Mutating an antibody Fv against a DUF1844 domain

The surface covered by this antibody was mostly helical, with a hydrophobic patch of leucine and methionine, charged residues around it and a loop to one side. It belonged to a DUF1844 domain-containing protein from a Vulcanimicrobiota bacterium.

Target sequence: MPTVDRMLLEIITTLMLSAHAYLGESPERAADPPSAEIAIDVASVAFERVKERLSSDERLALVQMLTDIRLLYVRKRDA

Starting Fv: VH: QVQLQESGPGLVKPSETLSLTCSISGVSINSQIWSWIRQSPGKGLEWIGYIYGPGVINYNPSLKSRLTISVDTSKNQFSLKITSVTAADTAVYYCASQPVVNFSGADYWGQGTPVTVSS VL: EIVLTQSPATLSVSPGGRASLSCRASQSVNSLFSWYQQKPGQAPRLVIYGASNLATDISPRFSGSRSGTDFNLTISRMQSGDFAVYFCQQNRNFRITFGQGTKLEIK

This is the structural model for those sequences.
């Protein structure tokens, strides 16, 4: 049984991958910025709840992924 | 024990479609991120694309117009197609996997399958 | 595109010695960074993930570190199985790129 920390890390990463796809970056999925926003919002909340329990490297990796997806979202929403 | 095995034709004619399959055992295809990577003497290691089992696909932008990555969950396999191949597509092709929690690197690799594009 | 530049291209080390391999990213990737070992005729094998974490079944003689955009792989007490080509990799912005490799050979 994975710990809640490992489960949340998986959920956060999965939501960020899904958001990337909803922003028109996956050929299998039509662009849907509102769904991407939901995924990013939930991933952000989950990250805030778990970040102090993660290693420094894990936290920095997730910060970078969230930063990247948020910038992509703004670009796609405003285009 | 996670194991991956590439299969497909070793020789492909220019302008035709390269088609490869990766067979997976020891883990459900829906639980991991599955990548295609190729290696050539002139270009070194090049990431082609990945799929997360539920159908999230991400292609290398330089190749994406020619790529299809797909999954067959009933056979626990995922596949790669590259259309309109040229000599530049000659390489050893690898499939690889990583758990979603370890997004920074791929921890299981197939043995690789050489593909030559030649008349 | 984030370019990874490895140095040196070739490094000669005596068995039992210490090797230090360098990889520089053209922009910040934080800890979205890994090292791979590749022996002739084999697939790459993950050595370090998340900049500094040992991969499964990798000897603690291997160590990874990051200082800003500079990454190092250190191998202590070199054994015959450690002589290989080493690649760095980054995964920022949902796009994977690799360094060109460092060949680690017997002095």
């Amino acid at each position: 049984m994975p710990t809640v920390d490992r489960m949340l890390l998986e959920i956060i990463t999965t939501l960020m991958l899904s958001a990337h796809a909803y922003l028109g970056e996956s050929p299998e999925r039509a662009a849907d910025p509102p769904s991407a926003e939901i995924a990013i919002d939930v991933a952000s909340v989950a990250f805030e709840r778990v970040k102090e329990r993660l290693s420094s490297d894990e936290r920095l990796a997730l910060v970078q992924m969230l930063t990247d997806i948020r910038l992509l979202y703004v670009r796609k929403r405003d285009a | 024990q996670v194991q991956l095995q590439e299969s497909g034709p070793g020789l492909v004619k220019p302008s035709e479609t390269l088609s490869l399959t990766c067979s997976i055992s020891g883990v459900s295809i829906n639980s991991q991120i599955w990548s295609w990577i190729r290696q050539s003497p002139g270009k070194g290691l090049e990431w082609i694309g990945y799929i997360y089992g539920p159908g999230v696909i991400n292609y290398n932008p330089s190749l994406k117009s020619r790529l299809t990555i797909s999954v067959d969950t009933s056979k626990n396999q995922f596949s790669l197609k590259i259309t309109s191949v040229t000599a530049a597509d000659t390489a050893v092709y690898y499939c690889a996997s990583q758990p979603v929690v370890n997004f920074s690197g791929a921890d299981y690799w197939g043995q690789g399958t050489p593909v030559t594009v030649s008349s | 595109e984030i370019v990874l530049t490895q140095s040196p291209a070739t490094l000669s080390v005596s068995p039992g010695g210490r090797a230090s391999l360098s990889c520089r990213a053209s922009q910040s990737v934080n800890s979205l960074f890994s090292w791979y070992q590749q022996k002739p005729g084999q697939a790459p094998r993950l050595v370090i993930y998340g900049a500094s974490n040992l991969a499964t079944d990798i000897s603690p003689r291997f160590s990874g570190s990051r200082s800003g955009t500079d990454f190092n792989l250190t191998i202590s007490r070199m054994q015959s199985g450690d002589f290989a080509v080493y690649f760095c990799q980054q995964n920022r912005n949902f796009r994977i790129t690799f360094g060109q490799g460092t060949k680690l050979e017997i002095k």

Every structure here, and every gain, loss or tie, was computed rather than measured. HC and LC mark the antibody's heavy and light chains, each numbered sequentially; residues without either label are the target's. Each mutant was built on, and compared with, the best design so far, called the baseline.

1. HC Q to L at position 32, with LC N to S at position 53, was predicted to be severely damaging. HC Q32 had made no steady target contact, and LC N53 only grazed D57. The mutant could not be placed reliably on the target, so contacts offered no explanation.

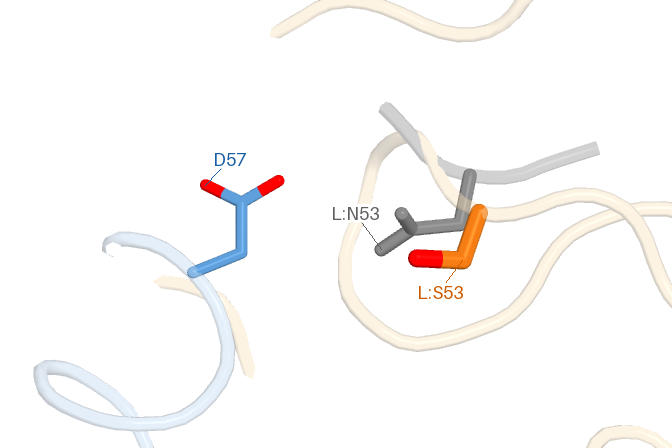
LC N to S at position 53 near D57, with the old side chain gray, the new one orange and the target blue. Here and below, any dashes link polar atoms that lie close in one sampled model; the text counts only contacts that most of the models share.

2. HC Y to F at position 52, with LC S to G at position 31, was predicted to be advantageous. Without the hydroxyl, the ring kept T14 and added L17, plausibly suiting that greasy patch. LC G31 only brushed D57, where serine had packed, and the HC G55 backbone gained a hydrogen bond to S26. Both mutations entered the baseline.

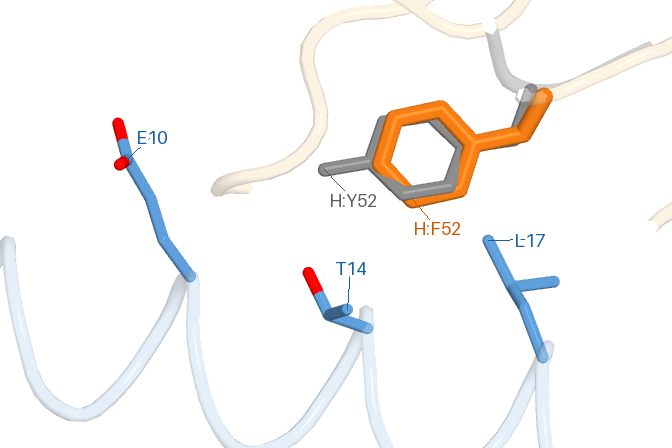
HC Y to F at position 52, beside E10, T14 and L17.

3. Prediction rated LC L to I at position 32, with LC S to G at position 52, as damaging. Isoleucine held A61 and M65 but lost Q64, perhaps because it branches closer to the backbone. Glycine gave up serine's hydrogen bond to D57. Either loss could have mattered.

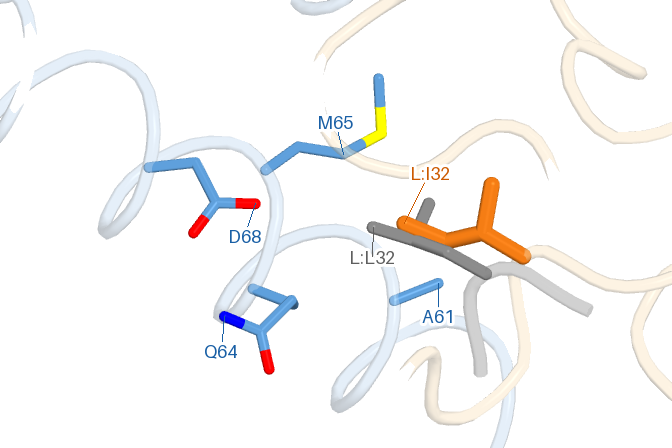
LC L to I at position 32, with A61, Q64, M65 and D68.

4. HC N to T at position 58 and HC F to S at position 103 were together predicted to be damaging. The former merely traded a glancing contact with H20 for one with L17. HC F103 had rested on M65, whereas serine lay against L9 and hydrogen-bonded to E10. That bond probably could not replace the hydrophobic ring, and packing on R6, P27 and D68 also fell away elsewhere.

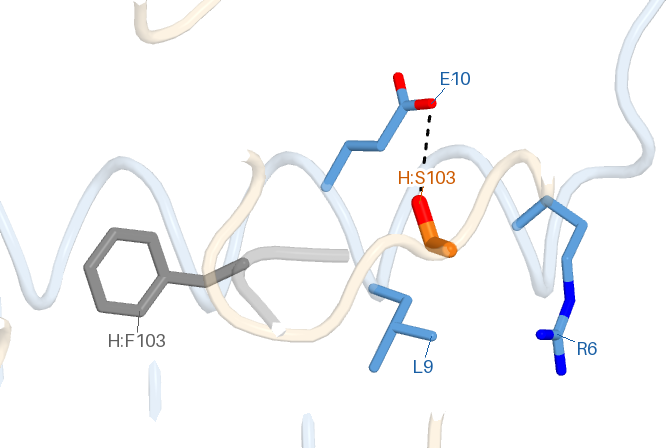
HC F to S at position 103 near R6, L9 and E10, with the baseline overlaid on the mutant's pose.

5. For HC Q to T at position 98, with HC V to A at position 101, the predicted effect was advantageous. HC position 98 made no steady target contact either way. The smaller HC A101 kept R6 and exchanged L9 for E10, which did little to explain the gain. Both were carried forward.

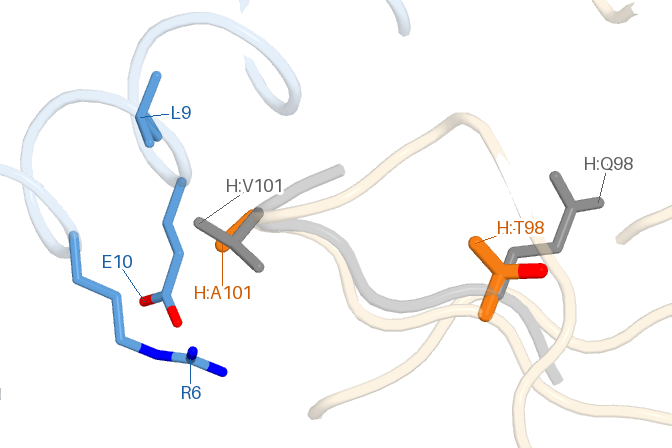
HC V to A at position 101 and Q to T at position 98, with R6, L9 and E10.

6. HC Q to A at position 32, with HC G to D at position 55, was predicted to be advantageous. HC position 32 stayed off the target. Glycine had bonded to S26 and R29 through its backbone; aspartate kept the S26 bond, packed against E28 and R29, and formed a salt bridge with R29. Its HC neighbors gained contacts with H20, A21 and E28. The charge pairing was a likely, though unisolated, contributor, and both mutations joined the baseline.

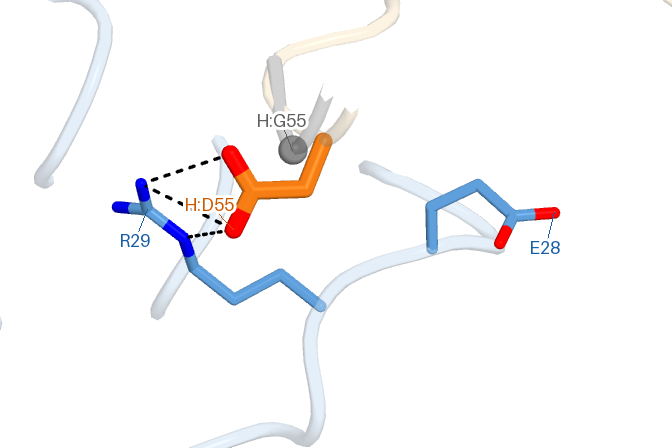
HC G to D at position 55, facing E28 and R29.

7. HC D to Q at position 55, with HC I to Y at position 57, was heavily damaging in prediction. Tyrosine preserved isoleucine's contacts with S26, P27 and E28. Neutral glutamine, however, lost the salt bridge and the S26 bond and scarcely reached R29, suggesting that the short acidic side chain mattered.

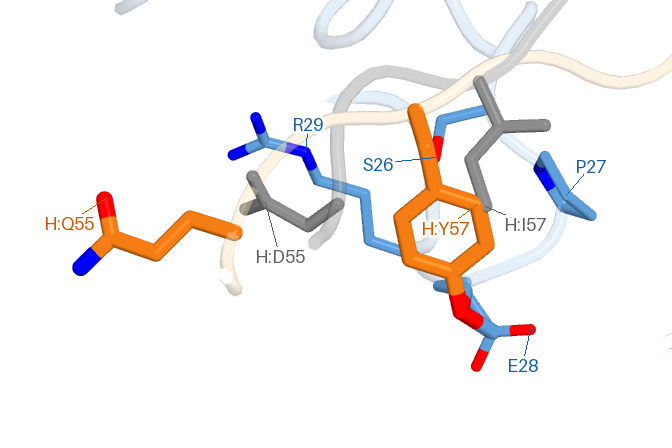
HC D to Q at position 55 and I to Y at position 57, along S26, P27, E28 and R29.

8. HC A to L at position 106, with LC N to S at position 53, was predicted to be tolerated, leaving the baseline in place. HC position 106 never engaged the target steadily, and LC position 53 lost only a faint touch on E58. D57 lost LC A51 packing and its salt bridge with LC R66, at no evident cost. This hinted that HC L32 had been the first mutant's problem, although the background differed.

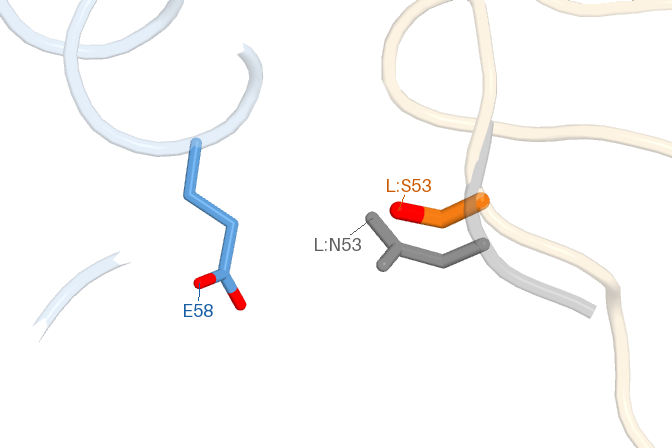
LC N to S at position 53, near E58.

9. The prediction for HC I to T at position 33, with LC N to R at position 93, was a damaging one. Arginine replaced a backbone hydrogen bond to D68 with a salt bridge. But the smaller, polar threonine largely let go of L17, while HC F103 lost L17 and LC F94 lost M65. Weaker hydrophobic packing may have outweighed the new charge pair.

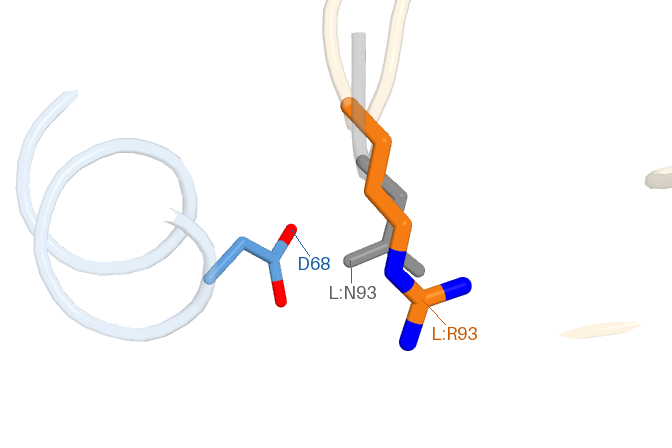
LC N to R at position 93, beside D68.

10. HC A to V at position 101, with LC G to S at position 31, was predicted to be tolerated, and the baseline stood. Both restored starting residues. Valine added L9 and E10 to the R6 contact, and serine hydrogen-bonded to D57, while LC A51 and LC R66 left it. Either small residue seemed acceptable at each position.

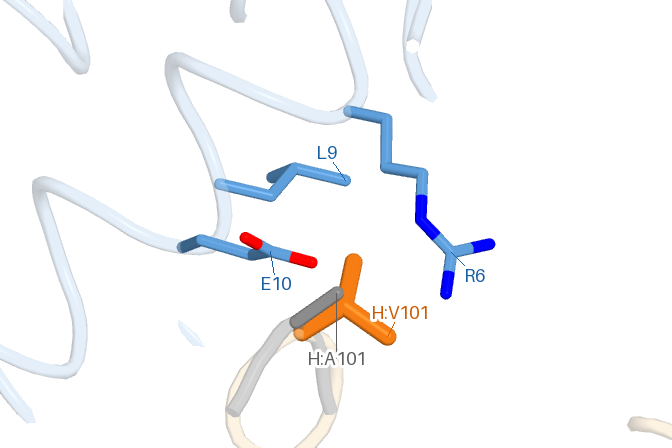
HC A to V at position 101, with R6, L9 and E10.

11. LC G to S at position 31, with LC N to G at position 93, came out as tolerated in prediction and was not retained. Serine again bonded to D57 as LC A51 and LC R66 withdrew. LC G93 lost packing on D68 but kept the backbone hydrogen bond, so the asparagine side chain appeared dispensable.

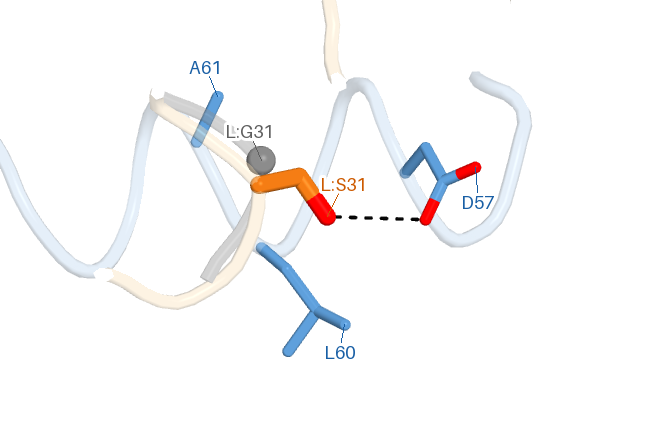
LC G to S at position 31, near D57, L60 and A61.

12. LC G to V at position 31, with LC F to M at position 94, was predicted to be strongly damaging. Valine pressed against D57 and A61, placing a nonpolar group beside a charge. Methionine retained M16, L17 and H20 but lost M65 and I69. The broad ring was probably better at spanning both helices, though neither mutation was tested alone.

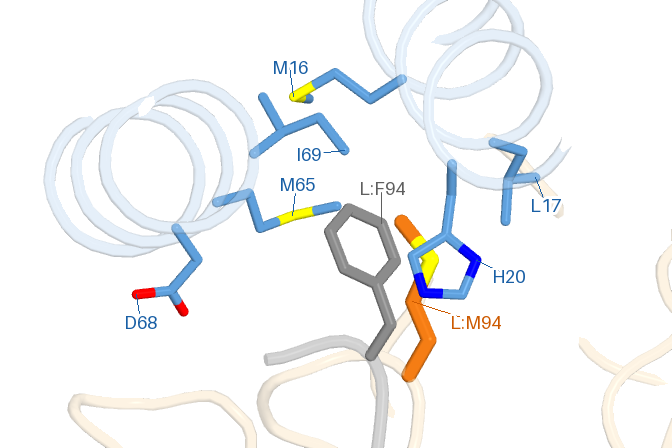
LC F to M at position 94, among M16, L17, H20, M65, D68 and I69.

13. LC N to R at position 30 and LC G to K at position 31 were jointly predicted to be very damaging. Arginine kept the hydrogen bond to Q64 but lost L60. Lysine packed on D57, L60 and A61 and took over the D57 salt bridge from LC R66. These contacts hardly explained the drop; adjacent long, positive side chains may have crowded the site.

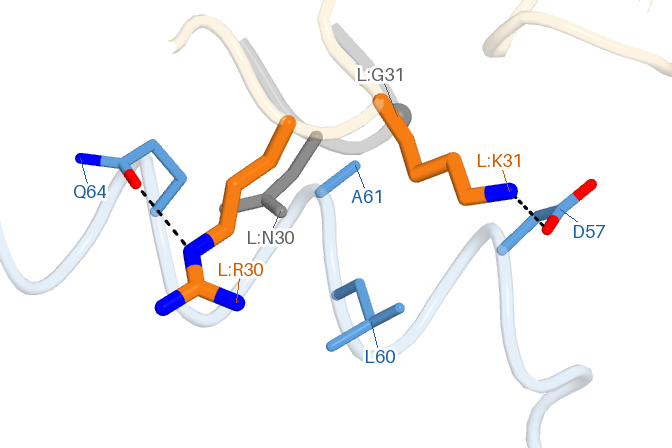
LC N to R at position 30 and G to K at position 31, with D57, L60, A61 and Q64.

14. Severely damaging was the prediction for HC Y to W at position 50, with LC G to D at position 50. The antibody adopted a different pose, with tryptophan on L71 and V74, whereas tyrosine had covered L17. LC G50 had skimmed D57, but aspartate made no steady contact. Extra ring bulk or repulsion between the acids could have driven the move.

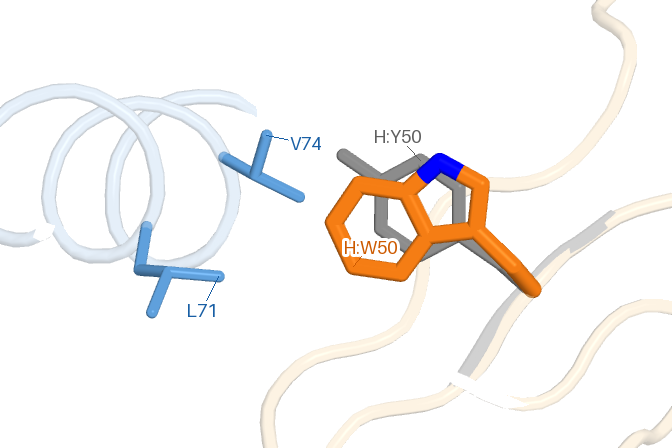
HC Y to W at position 50 near L71 and V74, with the baseline overlaid on the mutant's pose.

15. HC P to R at position 99, with LC N to T at position 30, was predicted to be damaging. Threonine packed on L60 and Q64 but lacked asparagine's hydrogen bond to Q64. HC position 99 had no steady target contact either way, though losing proline may have loosened its loop.

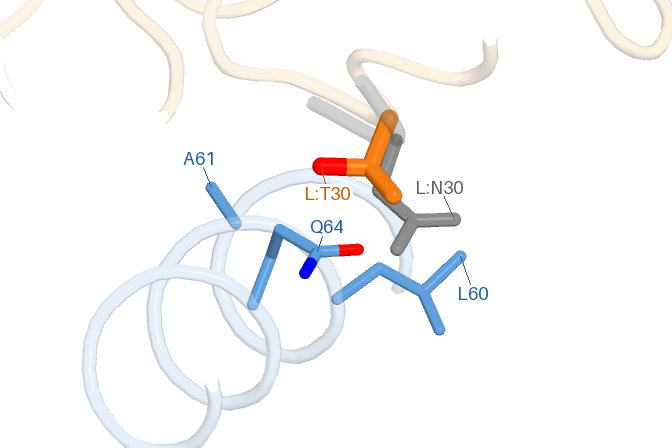
LC N to T at position 30, beside L60, A61 and Q64.

The best design was the sixth mutant, predicted to be far better than the start, with a confidently modelled interface. It carried HC A32, F52, D55, T98 and A101, and LC G31.

Final Fv: VH: QVQLQESGPGLVKPSETLSLTCSISGVSINSAIWSWIRQSPGKGLEWIGYIFGPDVINYNPSLKSRLTISVDTSKNQFSLKITSVTAADTAVYYCASTPVANFSGADYWGQGTPVTVSS VL: EIVLTQSPATLSVSPGGRASLSCRASQSVNGLFSWYQQKPGQAPRLVIYGASNLATDISPRFSGSRSGTDFNLTISRMQSGDFAVYFCQQNRNFRITFGQGTKLEIK

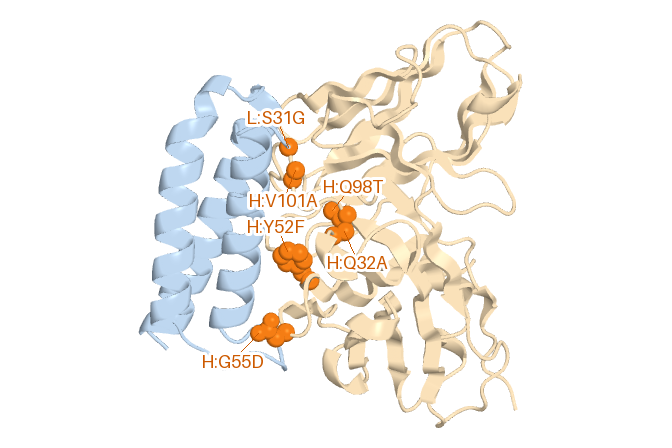
The final complex, with the target pale blue, the antibody pale orange and the changed side chains as orange spheres.

What did this target want? The predictions favored hydrophobic cover over L17 and M65, supplied by HC I33, Y50, F52 and F103 and by LC L32 and F94. Around it they favored an acid at HC position 55 facing R29, backbone bonds to S26 and D68, and hydrogen bonds from LC N30 to Q64 and LC S52 to D57, with LC R92 pairing with D68. Small residues suited HC position 101 and LC position 31. With the caveat that mutations came in pairs, the predictions argued against shrinking the hydrophobic residues, enlarging HC Y50 or LC G31 much, placing an acid beside D57, or adding salt bridges at the expense of packing.